The binder covered a largely helical surface on a response regulator from Cyanophyceae, where aromatic and aliphatic side chains lay among charged residues and neighboring loops. All structures and binding effects described here were computed predictions, not measurements.

Target sequence: MITVLVIEDNLDFQKVLVTWLYLENFFVLTAENGAVGLQMIRTEQPDMVLCDLHMPILNGMSLLKLIRQEPKIASTFFFIMTAGCEDAAYQEAQRYRVDGWIDKSRIWERIPEIIAGRFR

Starting binder, an 89-residue minibinder: MNEKLEELILSFLRDQIKFLGKVDYEKFKSKAKKEDPSVDQEALIFEKNKDGKEVLSPLKVAKYLLANGIDKEELKEFFQELLEIAAKN

Predicted structure:
């Protein structure tokens, strides 16, 4: 069973996403900010991370950079979720080898494509 | 849960609720607080937020509907639409 960590501070969106992932047969872990998310990546080593770009305490870009610099978790399968177009943030995320960039309104169509390409 | 998302989930419950017609929404909400042992505890659809207030739980609603025979693909389609709505806020 594939374990997905959702890092998202908007609890309304988080709960709907968790429910949809549950219906798609994923095991889902949640974190409300990047600092909790980072600790959970270290301890749980999820198969996939879906992380909001804009969050308090530790945002998605900062989390990506920290993960890529920590050898044990540097290869974490990590996706940034965003509500809009942020070209500069996208280019920076690519420099840190983000595994993908997902529009929140289209996440339901992107996740199956990502999983099929990686996990079969 | 904001009021729009809650109303959409409750409306979906009503639309699927040929089964839930045994219990109108107000009785179902009351049941969540306390219960007749003859009623399946999986029927509880509320959870407490960090303030201690009961709010609707999308996951519990989904589990309740699955346990009561609702088509899983229809439920997935509903939550797909709900994701699009939640993403805009």
């Amino acid at each position: 069973m594939i374990t997905v960590l959702v890092i998202e501070d908007n609890l309304d969106f988080q709960k709907v996403l968790v429910t949809w992932l549950y219906l798609e047969n994923f095991f889902v872990l949640t974190a409300e900010n990047g600092a909790v998310g980072l600790q959970m990546i270290r301890t749980e080593q999820p198969d996939m991370v879906l992380c909001d770009l804009h969050m308090p305490i530790l945002n998605g870009m900062s989390l990506l950079k920290l993960i890529r610099q920590e050898p044990k978790i540097a290869s974490t399968f990590f996706f940034i979720m965003t509500a809009g177009c942020e070209d500069a943030a996208y280019q920076e995320a690519q420099r840190y080898r983000v595994d993908g960039w997902i529009d929140k309104s289209r996440i339901w169509e992107r996740i199956p494509e990502i999983i099929a390409g990686r996990f079969r | 849960m904001n009021e729009k998302l809650e109303e959409l989930i409750l409306s979906f419950l009503r639309d699927q609720i040929k089964f839930l017609g045994k219990v109108d929404y107000e009785k179902f909400k009351s049941k969540a607080k306390k219960e007749d042992p003859s009623v399946d505890q999986e029927a509880l659809i509320f959870e407490k937020n960090k303030d201690g207030k009961e709010v609707l739980s999308p996951l519990k609603v989904a589990k309740y509907l699955l346990a009561n025979g609702i088509d899983k693909e229809e439920l997935k389609e509903f939550f797909q639409e709900l994701l699009e709505i939640a993403a805009k806020n």

The first variant, Q80F, replaced a glutamine in binder helix 5 that rested against target W108. The prediction read as a loss in affinity. Phenylalanine still met W108, but binder E84 stopped packing there, so the ring may have displaced a useful neighbor.

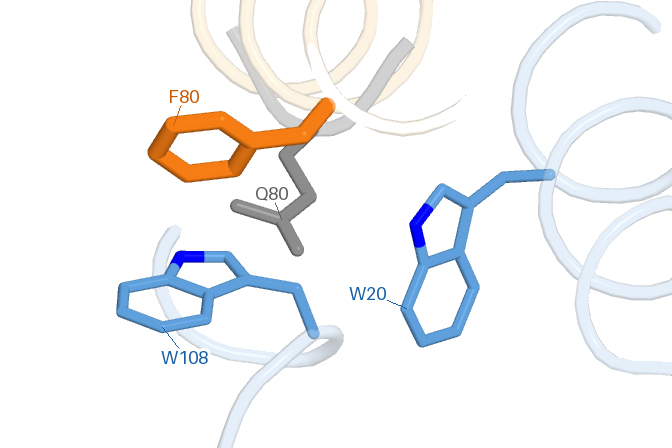
Q80F near target W20 and W108, with the old side chain in gray, the new one in orange and target residues in blue. Here and below, any dashes link polar atoms that lie close in one sampled model; the text follows the consensus of the predictions, so the two can differ.

M1I changed the binder's first residue, whose backbone hydrogen-bonded to target D12. Versus the starting design, it was predicted to bind about equally well. The bond persisted, as a backbone interaction can, and binder N2 gained contacts with D12 to no evident benefit. The mutation was not kept.

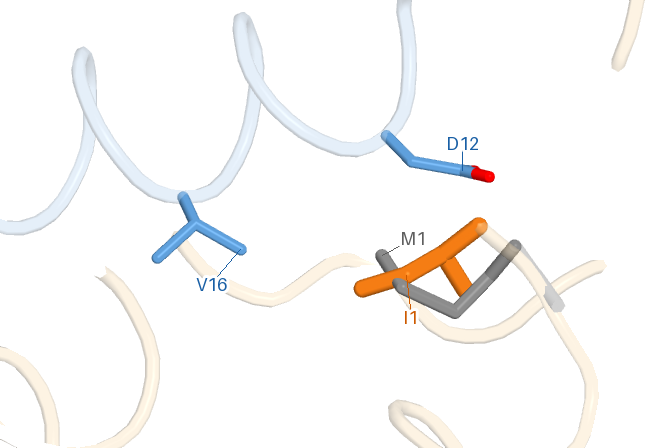
M1I near target D12 and V16.

L83R/A86E altered two helix 5 residues: L83 sat among target F13, V16, L17, W20 and I107, and A86 touched F13 and V16. The predicted consequence was much weaker binding. Arginine reached the target's K104 backbone but left F13 and W20, while glutamate lay near the like-charged target D12. Charge in this greasy patch was probably costly, though the two mutations' shares were unknown.

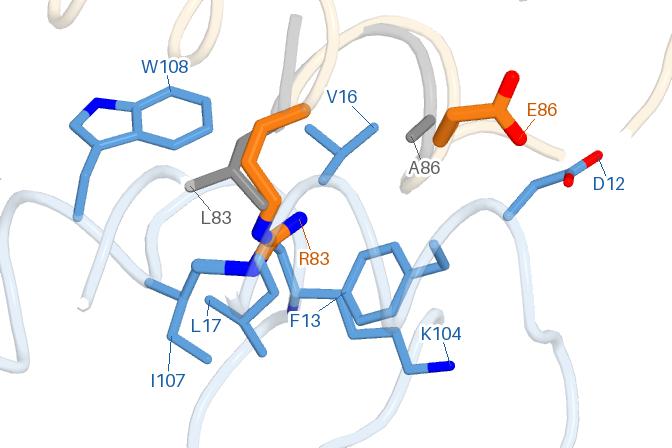
L83R/A86E with target D12, F13, V16, L17, K104, I107 and W108.

E47W/L66M replaced a strand glutamate salt-bridged to target K15 and a helix 4 leucine lying against target L23. Affinity was predicted to fall. Tryptophan packed on K15, and methionine touched target Y22 as well as L23. The added packing may not have repaid the lost charge pair.

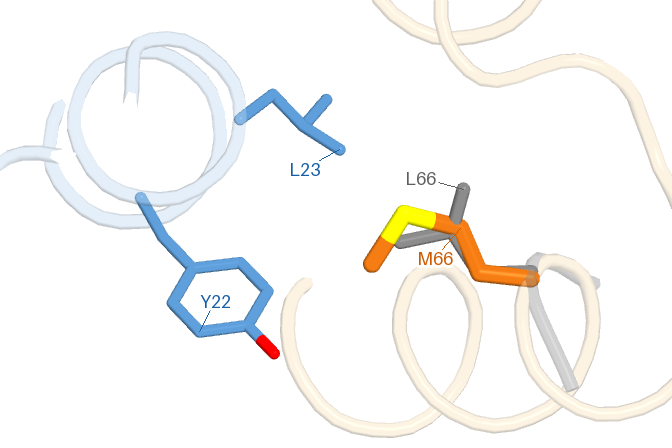
L66M, from E47W/L66M, beside target Y22 and L23.

F19N/Q80E changed binder F19, in helix 1 and without steady target contact, and Q80, which touched target W108. Compared with the starting design, it bound better in the prediction and became the best design so far. N19 also made no steady contact. E80 kept W108 and both packed and hydrogen-bonded with target W20, despite the nearby negative charge of target E24. A tryptophan's ring NH suits a carboxylate, but the gain could not be assigned to either mutation alone.

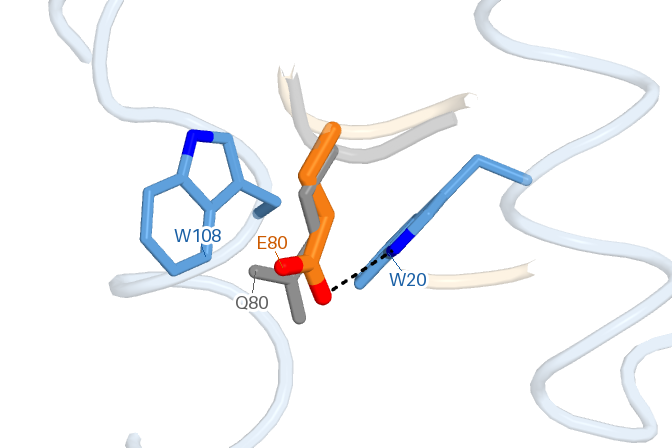
Q80E, from F19N/Q80E, with target W20 and W108.

P58K replaced a helix 4 proline that lay against target K15. The modelled result was greatly weakened binding. Lysine touched target V16 instead. Proline's compact ring and constrained backbone may have been needed to seat this helix.

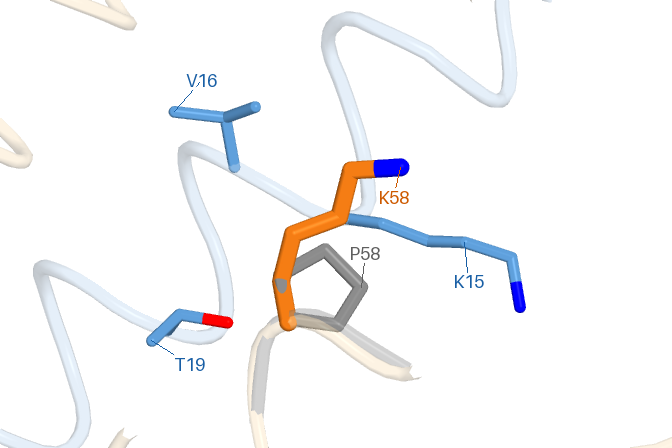
P58K near target K15, V16 and T19.

E80W exchanged the glutamate that contacted target W20 and W108. The model pointed to a loss in affinity. Tryptophan retained only W108, while binder L59 lost its packing on target T19 and binder L83 lost W108. As with Q80F, an aromatic ring here seemed to disturb other contacts.

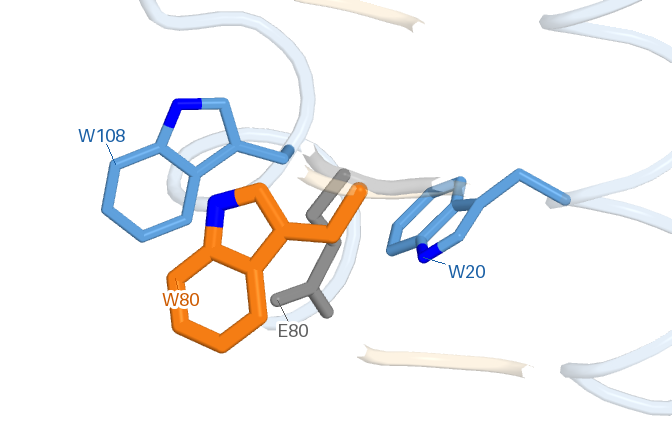
E80W with target W20 and W108.

P58I/L82F changed the proline on target K15 and a helix 5 leucine on target V16. Versus the best design so far, predicted binding was far worse. Isoleucine touched K15 and target T19, but binder L59 lost its backbone hydrogen bond to T19, and phenylalanine only grazed V16. Either replacement could have unseated its helix.

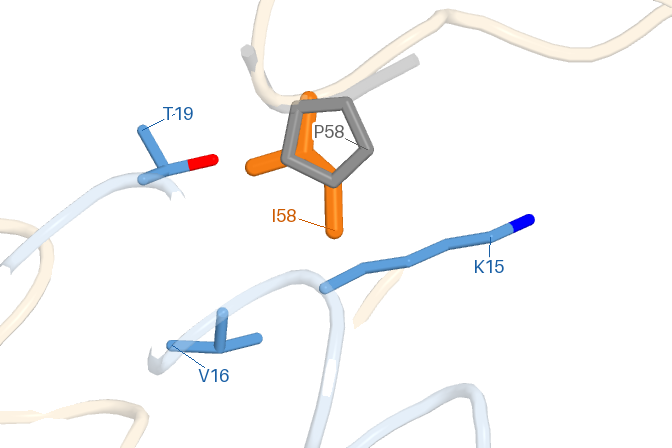
P58I, from P58I/L82F, near target K15, V16 and T19.

K50R changed a binder loop lysine that formed a salt bridge with target E32. The predicted consequence was stronger binding, and this became the best design so far, retaining F19N/Q80E. Arginine kept the bridge, hydrogen-bonded to the target's D9 backbone and lay against target L11. Its longer reach probably let it cover more of the surface.

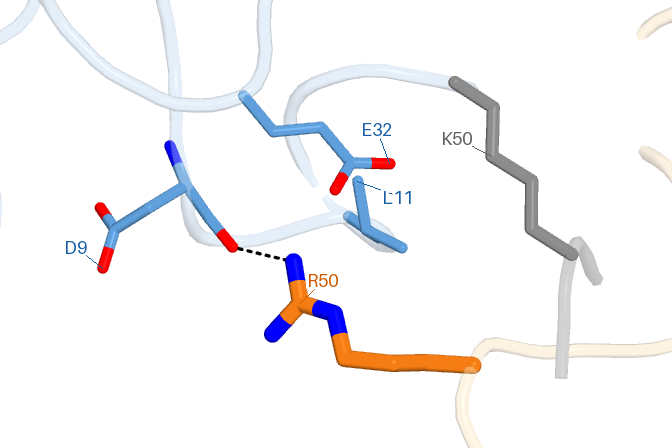
K50R with target D9, L11 and E32, the old binder laid onto the new pose.

I17Y/A86R replaced binder I17, in helix 1 against target D12 and V16, and A86, against target F13. The prediction read as a drop in affinity. Both new residues kept those partners, but binder L83 lost target I107, E84 lost its hydrogen bond to target W108, and A87 lost F13. The extra bulk may have nudged the end of helix 5 away.

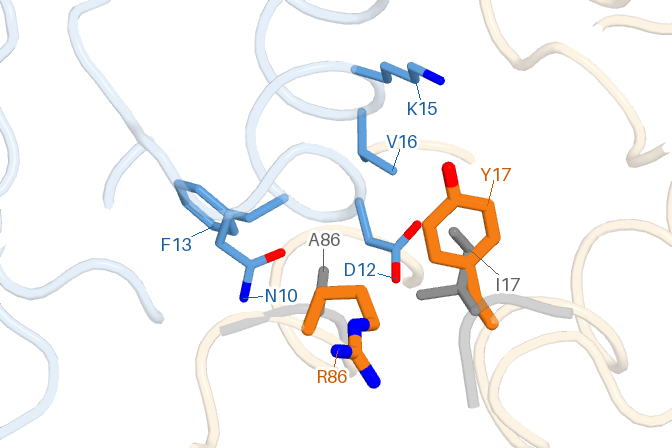
I17Y/A86R with target N10, D12, F13, K15 and V16.

L66F/L82W put aromatic rings in place of the leucines on target L23 and V16, respectively. It was predicted to bind far worse than the best design so far. F66 had no steady contact. W82 still met V16, but binder I17 came away from target D12 and V16, and binder L59 stopped packing on target T19. Crowding was a plausible cause.

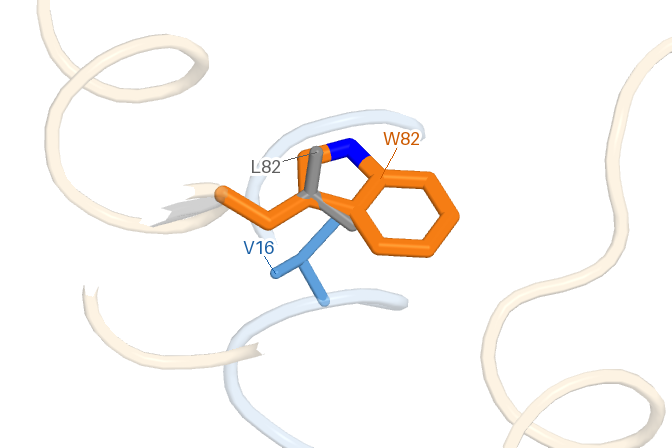
L82W, from L66F/L82W, beside target V16.

P58M/K63Y changed two helix 4 residues, the proline now touching target K15 and V16 and a lysine on target Y22. The computed effect was a large weakening of binding. Methionine kept the proline's partners, but tyrosine hardly reached Y22, and binder I17 and E47 lost their packing on the target. This again suggested that proline supplied shape as well as contact.

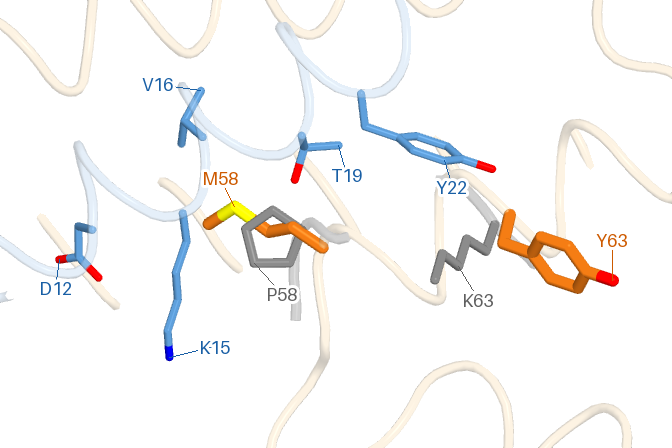
P58M/K63Y with target D12, K15, V16, T19 and Y22.

K76R/E80D altered a helix 5 lysine that packed on target L23 and E24 and paired with the latter's charge, plus the glutamate at target W20 and W108. Predicted affinity showed no real difference, and the pair was not kept. Arginine preserved the salt bridge and hydrogen-bonded to the L23 backbone as binder K72 let go of it. Aspartate still hydrogen-bonded to W20. Conserving the charges apparently conserved what mattered.

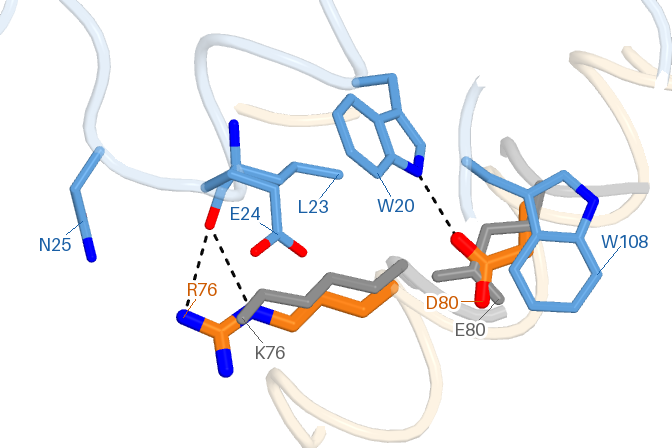
K76R/E80D with target W20, L23, E24, N25 and W108.

R50M replaced the arginine spanning target D9, L11 and E32. Versus the best design so far, it bound about equally well in the model and was not adopted. Methionine kept only the packing on L11. That contact, which lysine had lacked, may therefore have mattered more than arginine's polar bonds.

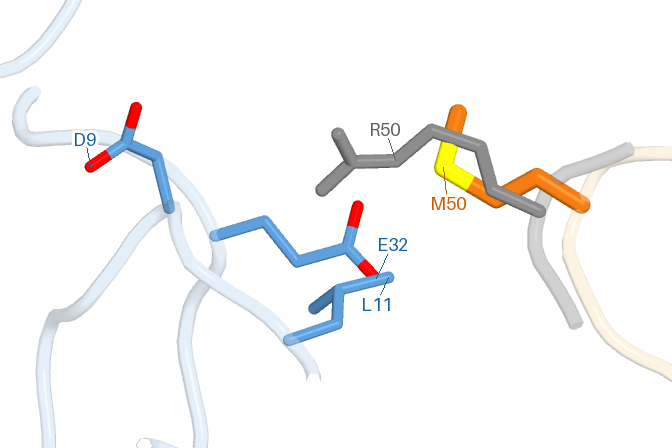
R50M with target D9, L11 and E32.

K72A/E84M changed two helix 5 residues: K72 packed on target L23 and hydrogen-bonded to its backbone and to target N25, while E84 packed and hydrogen-bonded with target W108. The predicted consequence was preserved binding, and the best design so far stood. Alanine made no steady contact, and methionine simply lay against W108. These hydrogen bonds seemed dispensable, perhaps because water could replace them.

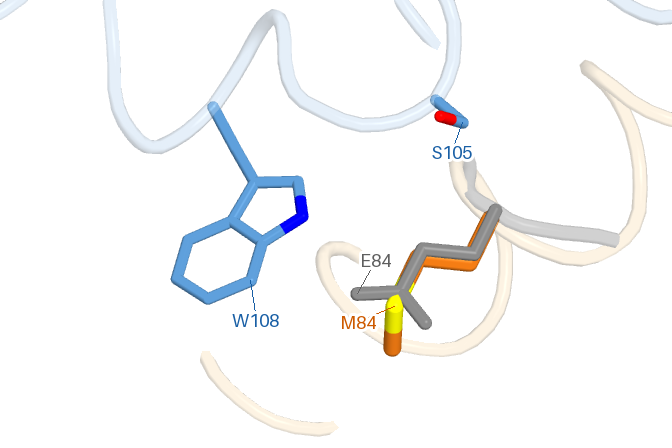
E84M, from K72A/E84M, near target S105 and W108.

K72R/L83W changed the same lysine and the leucine nestled among target F13, V16, L17, W20, I107 and W108. The prediction indicated a large loss in affinity. Arginine held target L23 but not N25. Tryptophan reached target K104 but lost W20, and binder I17 and E47 lost packing elsewhere. Since position 72 had tolerated alanine, an oversized residue at 83 was the likelier cause, though it was not tested alone.

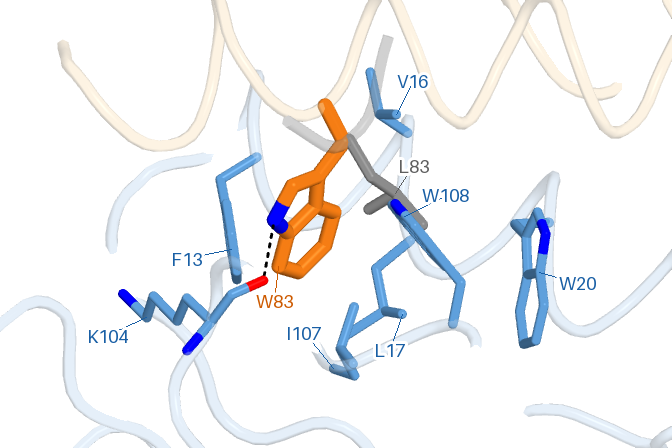
L83W, from K72R/L83W, with target F13, V16, L17, W20, K104, I107 and W108.

L66N made the leucine on target L23 polar. Against the best design so far, predicted binding was about equal, and the mutation was not kept. Asparagine had no steady contact, and binder K72 lost its hydrogen bonds to target L23 and N25. This edge of the interface apparently contributed little.

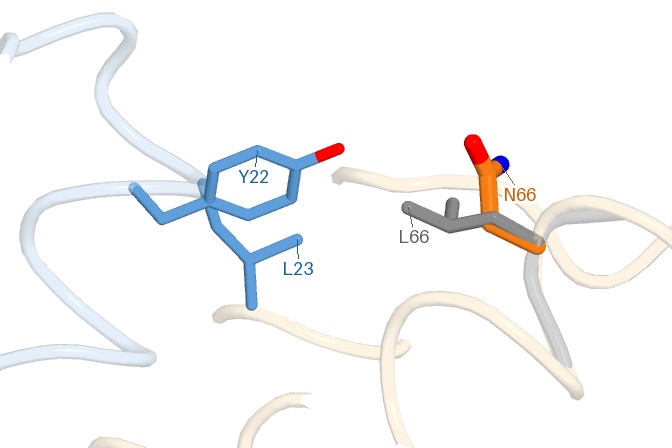
L66N near target Y22 and L23.

I17L/K63E changed the isoleucine on target D12 and V16 and the lysine on target Y22. The modelled result was essentially unchanged binding, and neither mutation was carried forward. Leucine kept only D12, while glutamate still lay against Y22. The tolerated charge reversal suggested that position 63 acted mainly through its aliphatic stem.

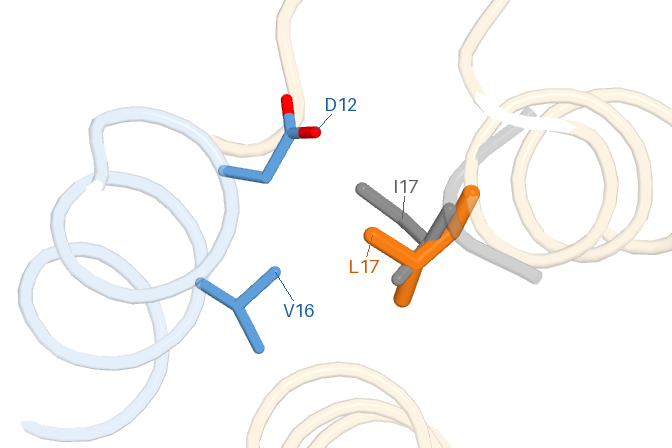
I17L, from I17L/K63E, near target D12 and V16.

The best design overall was F19N/K50R/Q80E. It was predicted to bind far better than the starting design, with a confidently modelled interface.

Final sequence: MNEKLEELILSFLRDQIKNLGKVDYEKFKSKAKKEDPSVDQEALIFEKNRDGKEVLSPLKVAKYLLANGIDKEELKEFFEELLEIAAKN

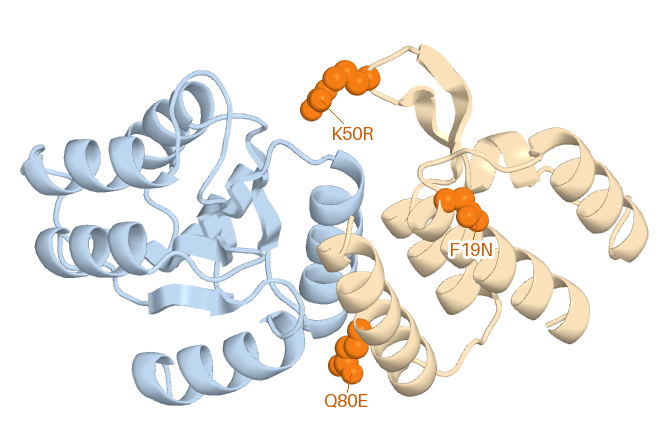
The final complex, with the target in pale blue, the binder in pale orange and the side chains that differ from the start as orange spheres.

For this target, the predictions favored a closely fitted hydrophobic center on binder helix 5: F79 against target T19, W20 and L23, leucine at 82 on target V16, leucine at 83 in the patch around target F13, and small alanines at 86 and 87. F79 and A87 were never varied, and 82, 83 and 86 changed only in pairs, but every variant that put bulk or charge at those three positions fared worse. On helix 4, the predictions favored proline at 58, beside the backbone hydrogen bond from binder L59 to target T19.

Around that center, they favored an acidic residue at 80 bonding to target W20, and arginine or methionine at 50 reaching target L11. The designs that scored best also kept salt bridges from binder 47 to target K15 and from binder 76 to target E24, though neither was tested in isolation. Binder positions 1, 63, 66, 72 and 84 each tolerated a substitution. The changes to avoid, by these predictions, were replacing P58, placing an aromatic ring at 80, and crowding or charging the hydrophobic center.